The target is a toxin from Actinomycetota, possibly just one domain of it: MLERITVHPRITRRHPDIQAADVEPAWRSAIAVRRRNYDPPEYYAAAGADSHGRLLEMVGVELDDGSLLIFHAMRLTDKMAQELQVRREST

The starting binder is a nanobody, numbered sequentially along its chain: EVQLVESGGGVVQPGGSLRLSCAASGSIFRINSMAWYRQAPGKQRELVALITSGGSRLSADSVKGRFTISRVNAKDTVYLQMNSLRPEDTALYYCYMYSSDSGAHVEYWGQGTLVTVSS

The two are predicted to dock like this:
Amino acid sequence: MLERITVHPRITRRHPDIQAADVEPAWRSAIAVRRRNYDPPEYYAAAGADSHGRLLEMVGVELDDGSLLIFHAMRLTDKMAQELQVRREST
Amino acid sequence: EVQLVESGGGVVQPGGSLRLSCAASGSIFRINSMAWYRQAPGKQRELVALITSGGSRLSADSVKGRFTISRVNAKDTVYLQMNSLRPEDTALYYCYMYSSDSGAHVEYWGQGTLVTVSS
Repeated sequence: MLERITVHPRITRRHPDIQAADVEPAWRSAIAVRRRNYDPPEYYAAAGADSHGRLLEMVGVELDDGSLLIFHAMRLTDKMAQELQVRREST
Repeated sequence: EVQLVESGGGVVQPGGSLRLSCAASGSIFRINSMAWYRQAPGKQRELVALITSGGSRLSADSVKGRFTISRVNAKDTVYLQMNSLRPEDTALYYCYMYSSDSGAHVEYWGQGTLVTVSS
């Protein structure tokens, strides 16, 4: 539902195997999303799958202009999965 | 164009099992993640399970240990094996695929298959 998404370049700097092109589609198709705070700015945690078949965790903040800045993304951890009330299954 | 067709729903007693199938038409199945969602009367649609193109799986805590998602790429089909069914699993189950190919963001939903768990 979000109109504009910006992916913070720190994500790739911290996680070189994750590019902005991986993150935006994963957010737009996010399969679990949770608001982290009551007061603005609104922070959201999410999990989604990217085009490489990876499950990503992401955190974004809604900016004053209504756009979303995603400033955290990495492979989904058990801690974030628990926050989002989902579970990674062993393969 | 891409279509998702679910099957396998029905009426089953508590503790029973069902296997749902979702056949995808179109060539993009193998590169996309597939998921099952469900919607019970009066409730919001919720994720049940997801499987990525790479085979990683995620499921809702509410179905942990009871439902298993799988895919068979040769058949362009995703499955949901549902065991130990409970009345609260009664819902319309939807197959879902998200595509971002060529920058387009398209969601594909099946028509749904009804699962009723009652004694």

All structures and changes in binding described here are computed, not measured.

The first round changes Ala104 to Ile and His105 to Arg in the binder's CDR3. Ala104 has no steady contact, while His105 rests against the target's Arg28. Once both are introduced, the nanobody becomes a weaker predicted binder, with no reliable pose. Placing one arginine beside another may be unfavorable. The starting design remains the incumbent, the best so far.

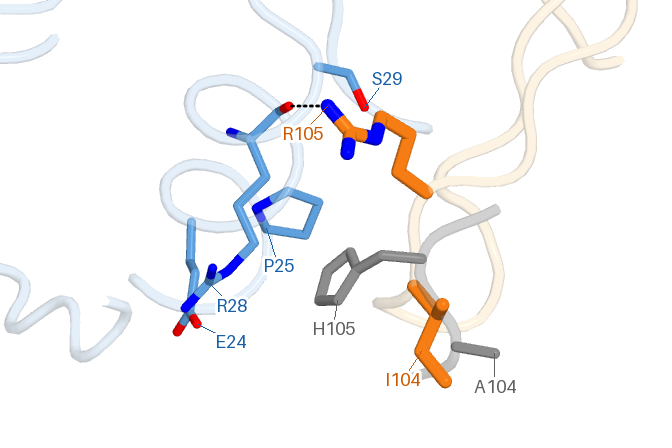
Ala104 to Ile and His105 to Arg near target Glu24, Pro25, Arg28 and Ser29, with old side chains gray, new ones orange and target residues blue. Dashes in these pictures mark polar contacts in a single prediction; the discussion ignores those that don't recur across predictions.

Next come Ser33 to Lys in CDR1 and Ser59 to Phe in CDR2. Ser33 grazes target Ala49; Ser59 pairs backbones with target Arg87 and hydrogen-bonds to Glu89. For this pair, the model expects binding to fall, and it cannot place the binder with confidence. Phenylalanine lacks serine's hydroxyl, and lysine may be too long for its spot.

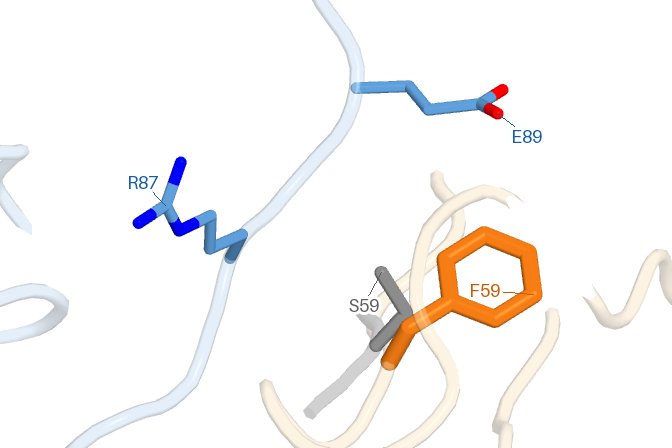
Ser59 to Phe beside target Arg87 and Glu89.

Round three takes Thr52 to Tyr and His105 to Tyr. Thr52, in CDR2, hydrogen-bonds to the backbone of target Gly53 and packs against it and Leu55; His105 touches target Arg28. Given these changes, the variant is expected to fall short of the incumbent. Its pose is uncertain, but a ring may not fit where threonine sits so close to the target's main chain.

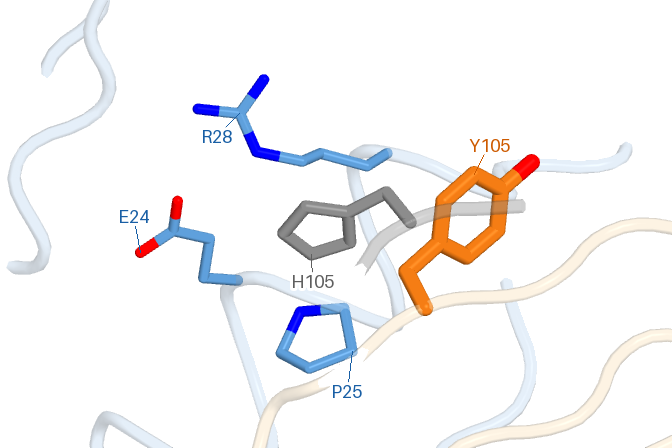
His105 to Tyr near target Glu24, Pro25 and Arg28, overlaid on the earlier pose.

Round four changes Ser56 to Glu in CDR2 and Ser100 to Thr in CDR3. Ser56 lies against target Leu55, and Ser100 brushes target Pro25. The pair is predicted to enhance affinity, and both enter the incumbent. Glu56 keeps the packing, hydrogen-bonds to the Leu55 backbone and forms a salt bridge with target Arg75. Thr100 has no steady partner, so the glutamate is the likelier contributor.

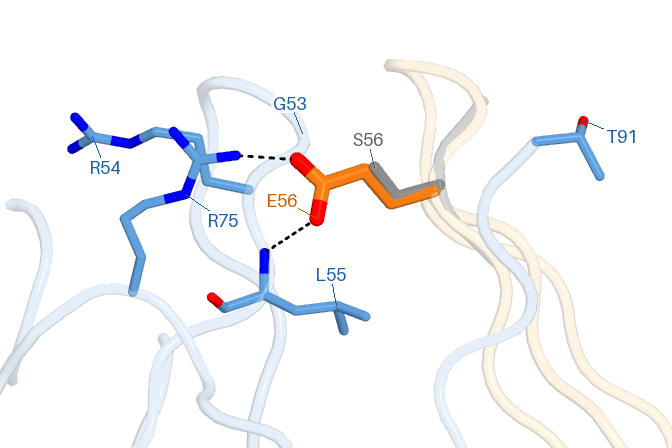
Ser56 to Glu among target Gly53, Arg54, Leu55, Arg75 and Thr91.

Then come Ser33 to Ile, beside target Ala49, and Glu56 to Asp, at the residue bonded to target Leu55 and Arg75. The model's call is that binding is down. Ile33 packs against Ala49, but Asp56 loses both the hydrogen bond and the salt bridge. The charge is unchanged, so reach probably matters: aspartate is a methylene shorter.

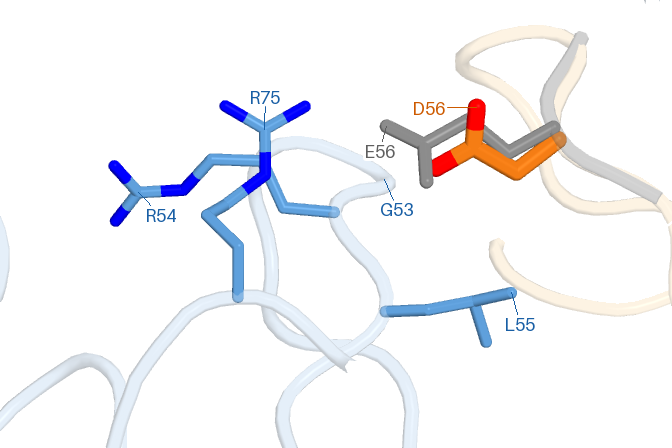
Glu56 to Asp with target Gly53, Arg54, Leu55 and Arg75.

Round six changes Thr52 to Arg and Gly54 to Leu in CDR2. The threonine bonds to target Gly53, which the glycine only skims. With these in place, the nanobody becomes a much weaker predicted binder, and no convincing pose emerges. Two large side chains probably crowd a close approach to the target's strand.

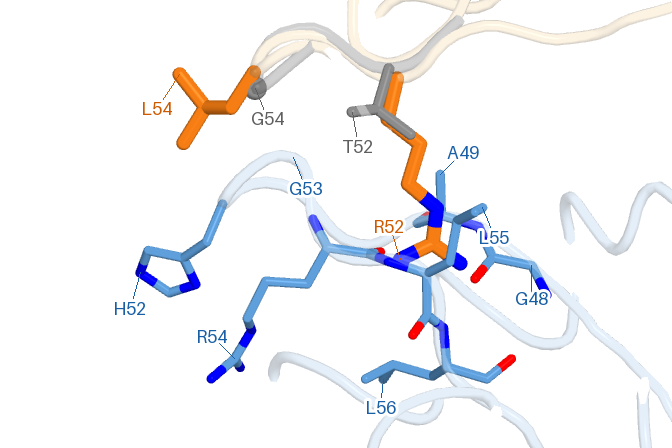
Thr52 to Arg and Gly54 to Leu near target Ala49, His52, Gly53 and Leu55, overlaid on the earlier pose.

Round seven changes only Tyr98 to Gln, a CDR3 position resting on Ser29 in a target helix. Here the model expects binding to rise, and Gln98 is carried forward. It still touches Ser29 and adds a hydrogen bond to its backbone. A slim, flexible amide seems to suit this exposed main chain better than a ring.

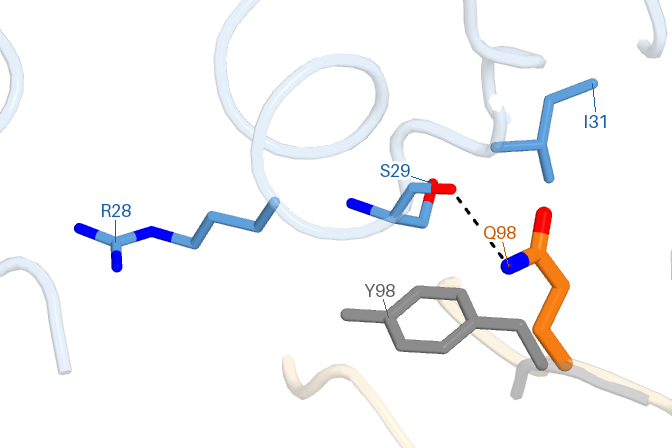
Tyr98 to Gln beside target Arg28, Ser29 and Ile31.

Round eight takes Leu50 to Phe and Gly54 to Ala, both in CDR2. Leu50 touches target Ile31, and Gly54 is just within reach of target Gly53. The variant is expected to surpass the incumbent by a wide margin, and replaces it. Phe50 spans target Ile31, Ala49 and Leu55, while Ala54 settles against Gly53. Both plausibly fill gaps with nonpolar surface, though their shares cannot be separated.

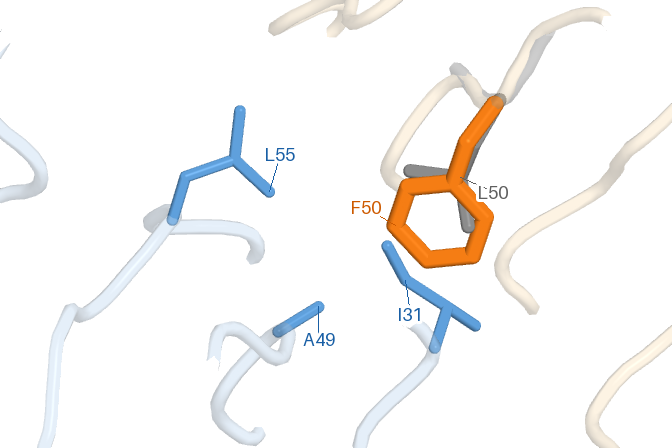
Leu50 to Phe against target Ile31, Ala49 and Leu55.

Next are Ala54 to Tyr and Arg57 to Asn in CDR2. Ala54 sits on target Gly53; Arg57 pairs backbones with target Glu89 and hydrogen-bonds to the Ser90 backbone. The prediction is a large reduction in affinity. Tyr54 lies against target His52 instead, perhaps too big for alanine's niche. Asn57 keeps the backbone pairing but not the Ser90 bond.

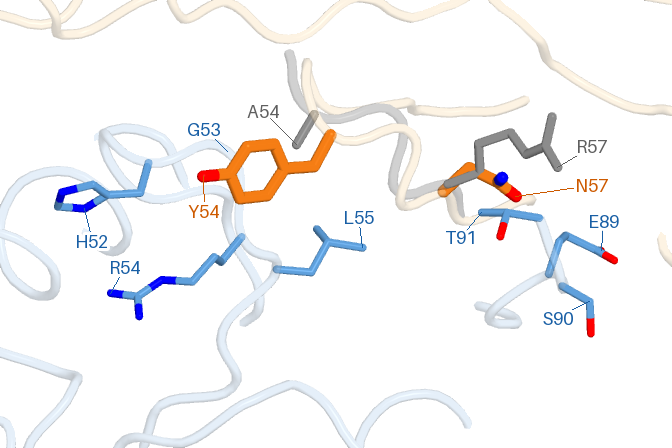
Ala54 to Tyr and Arg57 to Asn near target His52, Gly53, Glu89 and Ser90.

Round ten changes Phe50 to Trp and Leu58 to Ser. Phe50 covers the target's Ile31 patch, and Leu58, also in CDR2, nestles among target Leu55, Leu76, Val86 and Arg88. The computed call is that binding is sharply down, with no dependable pose. Serine would leave a largely hydrophobic site unfilled, and tryptophan may overfill its own.

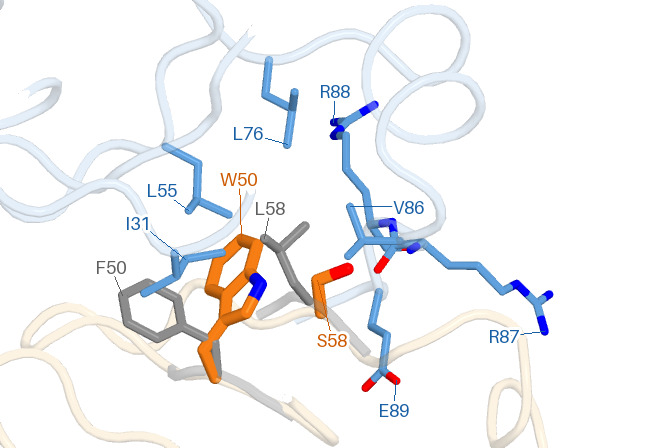
Phe50 to Trp and Leu58 to Ser near target Ile31, Leu55, Leu76 and Val86, overlaid on the earlier pose.

Round eleven changes Gly55 to Ser, at a CDR2 residue that only grazes target Thr91. Once it is introduced, the binder is predicted to be neither tighter nor weaker to any real degree. Ser55 finds no steady partner, presumably facing solvent, and the incumbent keeps its glycine.

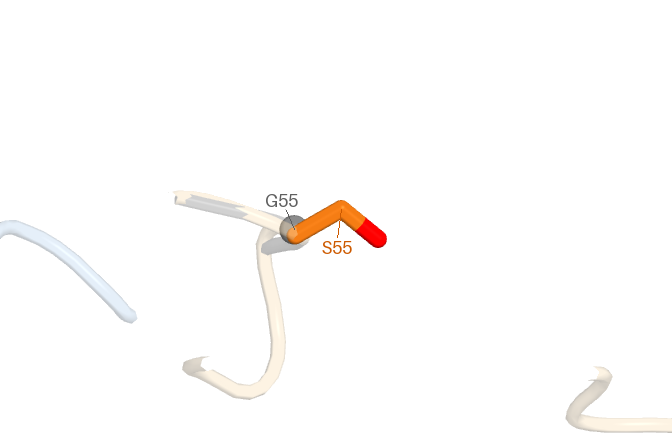
Gly55 to Ser, with no target residue close enough to draw.

Round twelve takes Glu56 to Phe and Leu58 to Ile. Glu56 holds the salt bridge to target Arg75, and Leu58 fills the site by target Leu76 and Val86. For these, the model expects binding to fall steeply. The binder docks differently, with Phe56 against target Glu3, Ile5, Trp27 and Leu68, and Ile58 against Trp27, Ala30 and Val33. This suggests the original site has lost its hold.

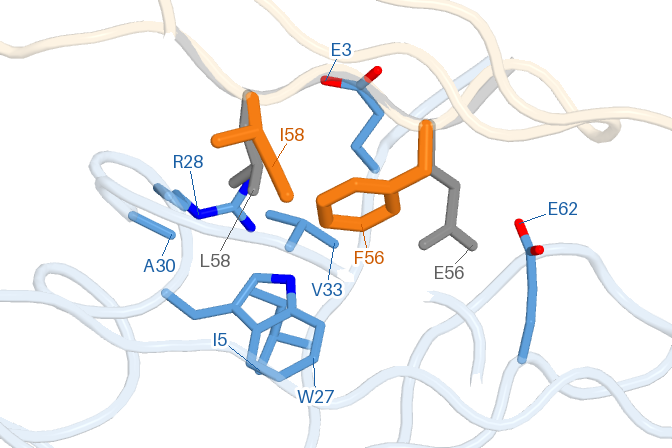
Glu56 to Phe and Leu58 to Ile near target Ile5, Trp27, Ala30 and Val33, with the earlier binder overlaid on the variant's pose.

In CDR1, Phe29 to Pro alters a residue with no steady contact, and Ser33 to Leu one that skims target Ala49. Given both, the variant is expected to fall far short of the incumbent. Leu33 reaches target Ile31 and Ala49, but the binder's Phe50 and Thr52 lose Ala49. Leucine may displace these neighbors, and proline may distort the loop.

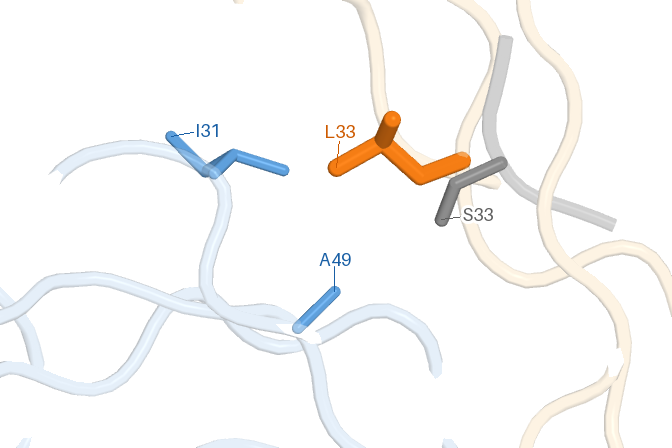
Ser33 to Leu beside target Ile31 and Ala49.

Round fourteen changes Phe50 to Asn and Arg57 to Val. The ring spans target Ile31, Ala49 and Leu55, and the arginine engages target Glu89 and Ser90. The pair is predicted to be strongly affinity-reducing. Asn50 touches only Ile31, and Val57 pairs with Glu89 but loses Ser90. A small polar residue is probably poor cover for that nonpolar patch.

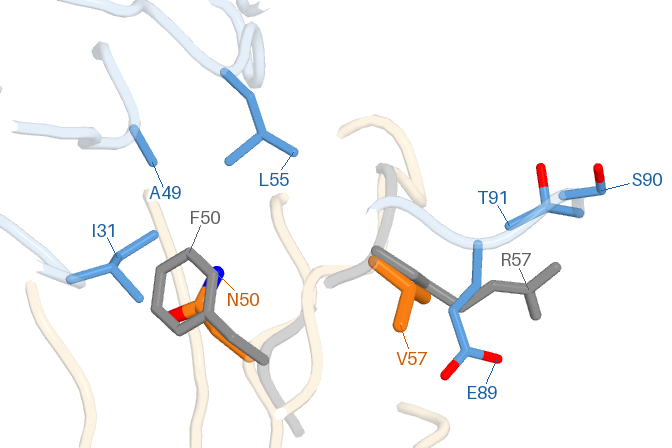
Phe50 to Asn and Arg57 to Val with target Ile31, Ala49, Leu55, Glu89 and Ser90.

Then come Ala54 to Ser, against target Gly53, and Arg57 to Ile, alongside target Glu89 and Ser90. The model's call is that binding is down. Ser54 gains a hydrogen bond to the Gly53 backbone, while Ile57 keeps the Glu89 pairing and loses Ser90. Backbone pairing survives every replacement at 57, so arginine's value may lie in its reach and its charge near the glutamate.

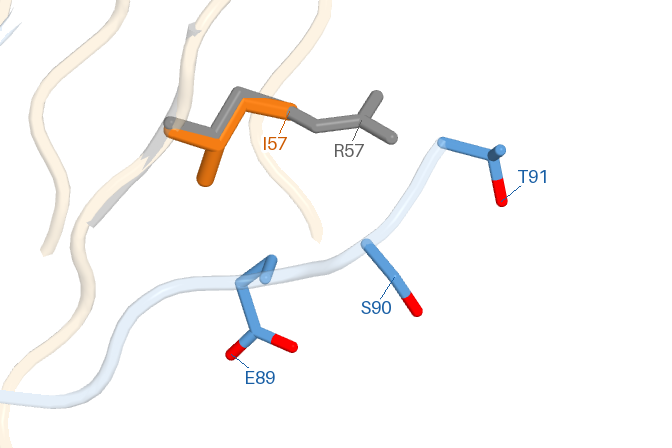
Arg57 to Ile beside target Glu89, Ser90 and Thr91.

Round sixteen takes Phe50 to Leu, on the target's Ile31 patch, and Gln98 to Lys, at the bond to target Ser29. Once they are introduced, the nanobody becomes a far weaker predicted binder. Leu50 no longer reaches Ala49 or Leu55. Lys98 bonds to the backbone of target Arg28 instead, bringing positive charge near that arginine. Either change could be costly.

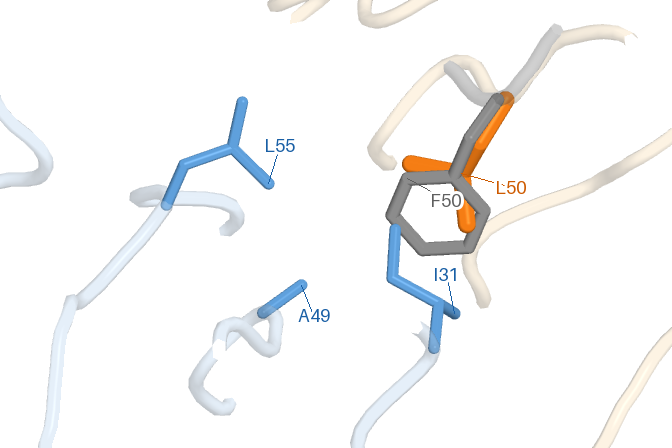
Phe50 to Leu with target Ile31, Ala49 and Leu55.

Round seventeen changes Thr52 to Asn and, in CDR3, Tyr96 to Thr. Thr52 bonds to target Gly53 and packs against Ala49, Gly53 and Leu55; Tyr96 brushes target Ile31. The model expects binding to fall a long way. Asn52 keeps the hydrogen bond but none of the packing, and Thr96 has no steady contact. Threonine's compact, branched shape probably matters alongside its hydroxyl.

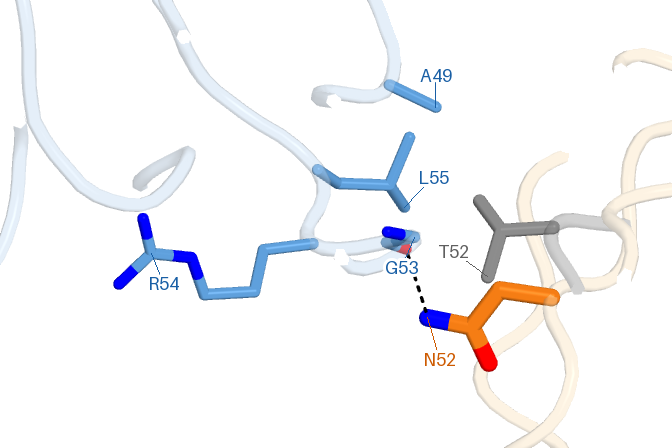
Thr52 to Asn beside target Ala49, Gly53, Arg54 and Leu55.

The best design is the incumbent from round eight, carrying Leu50 to Phe, Gly54 to Ala, Ser56 to Glu, Tyr98 to Gln and Ser100 to Thr. It has a confidently modelled interface and is predicted to bind far better than the start: EVQLVESGGGVVQPGGSLRLSCAASGSIFRINSMAWYRQAPGKQRELVAFITSAGERLSADSVKGRFTISRVNAKDTVYLQMNSLRPEDTALYYCYMQSTDSGAHVEYWGQGTLVTVSS

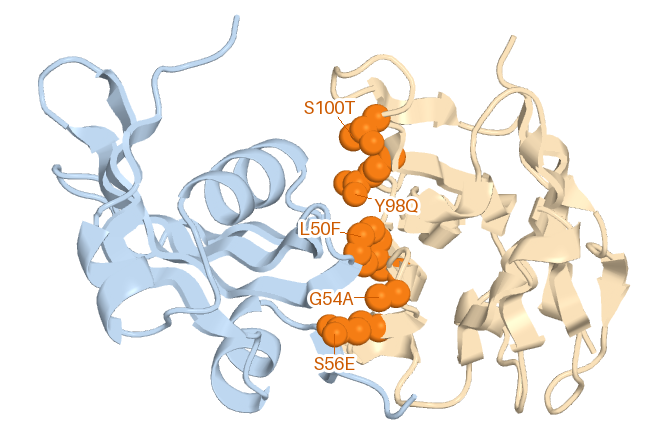
The final complex, target pale blue and binder pale orange, with side chains that differ from the start as orange spheres.

The predictions favor an interface carried by the binder's CDR2. It wants phenylalanine at 50 over target Ile31, Ala49 and Leu55, and leucine at 58 against target Leu55, Leu76 and Val86. Compact residues, Thr52 and Ala54, suit the approach to target Gly53, and glutamate at 56 has the length and charge for target Arg75. The binder's Arg57, Ser59 and framework Asp61 pair backbones with the target from Gln85 to Glu89. In CDR3, glutamine at 98 suits the backbone of target Ser29, with His105 alongside.

The predictions disfavor bulk at binder positions 33, 52 and 54, a shorter or uncharged residue at 56, replacing Phe50, Arg57 or Leu58, and positive charge near target Arg28. Of the changes retained, only Tyr98 to Gln is tested alone, so the other preferences are inferences from paired changes.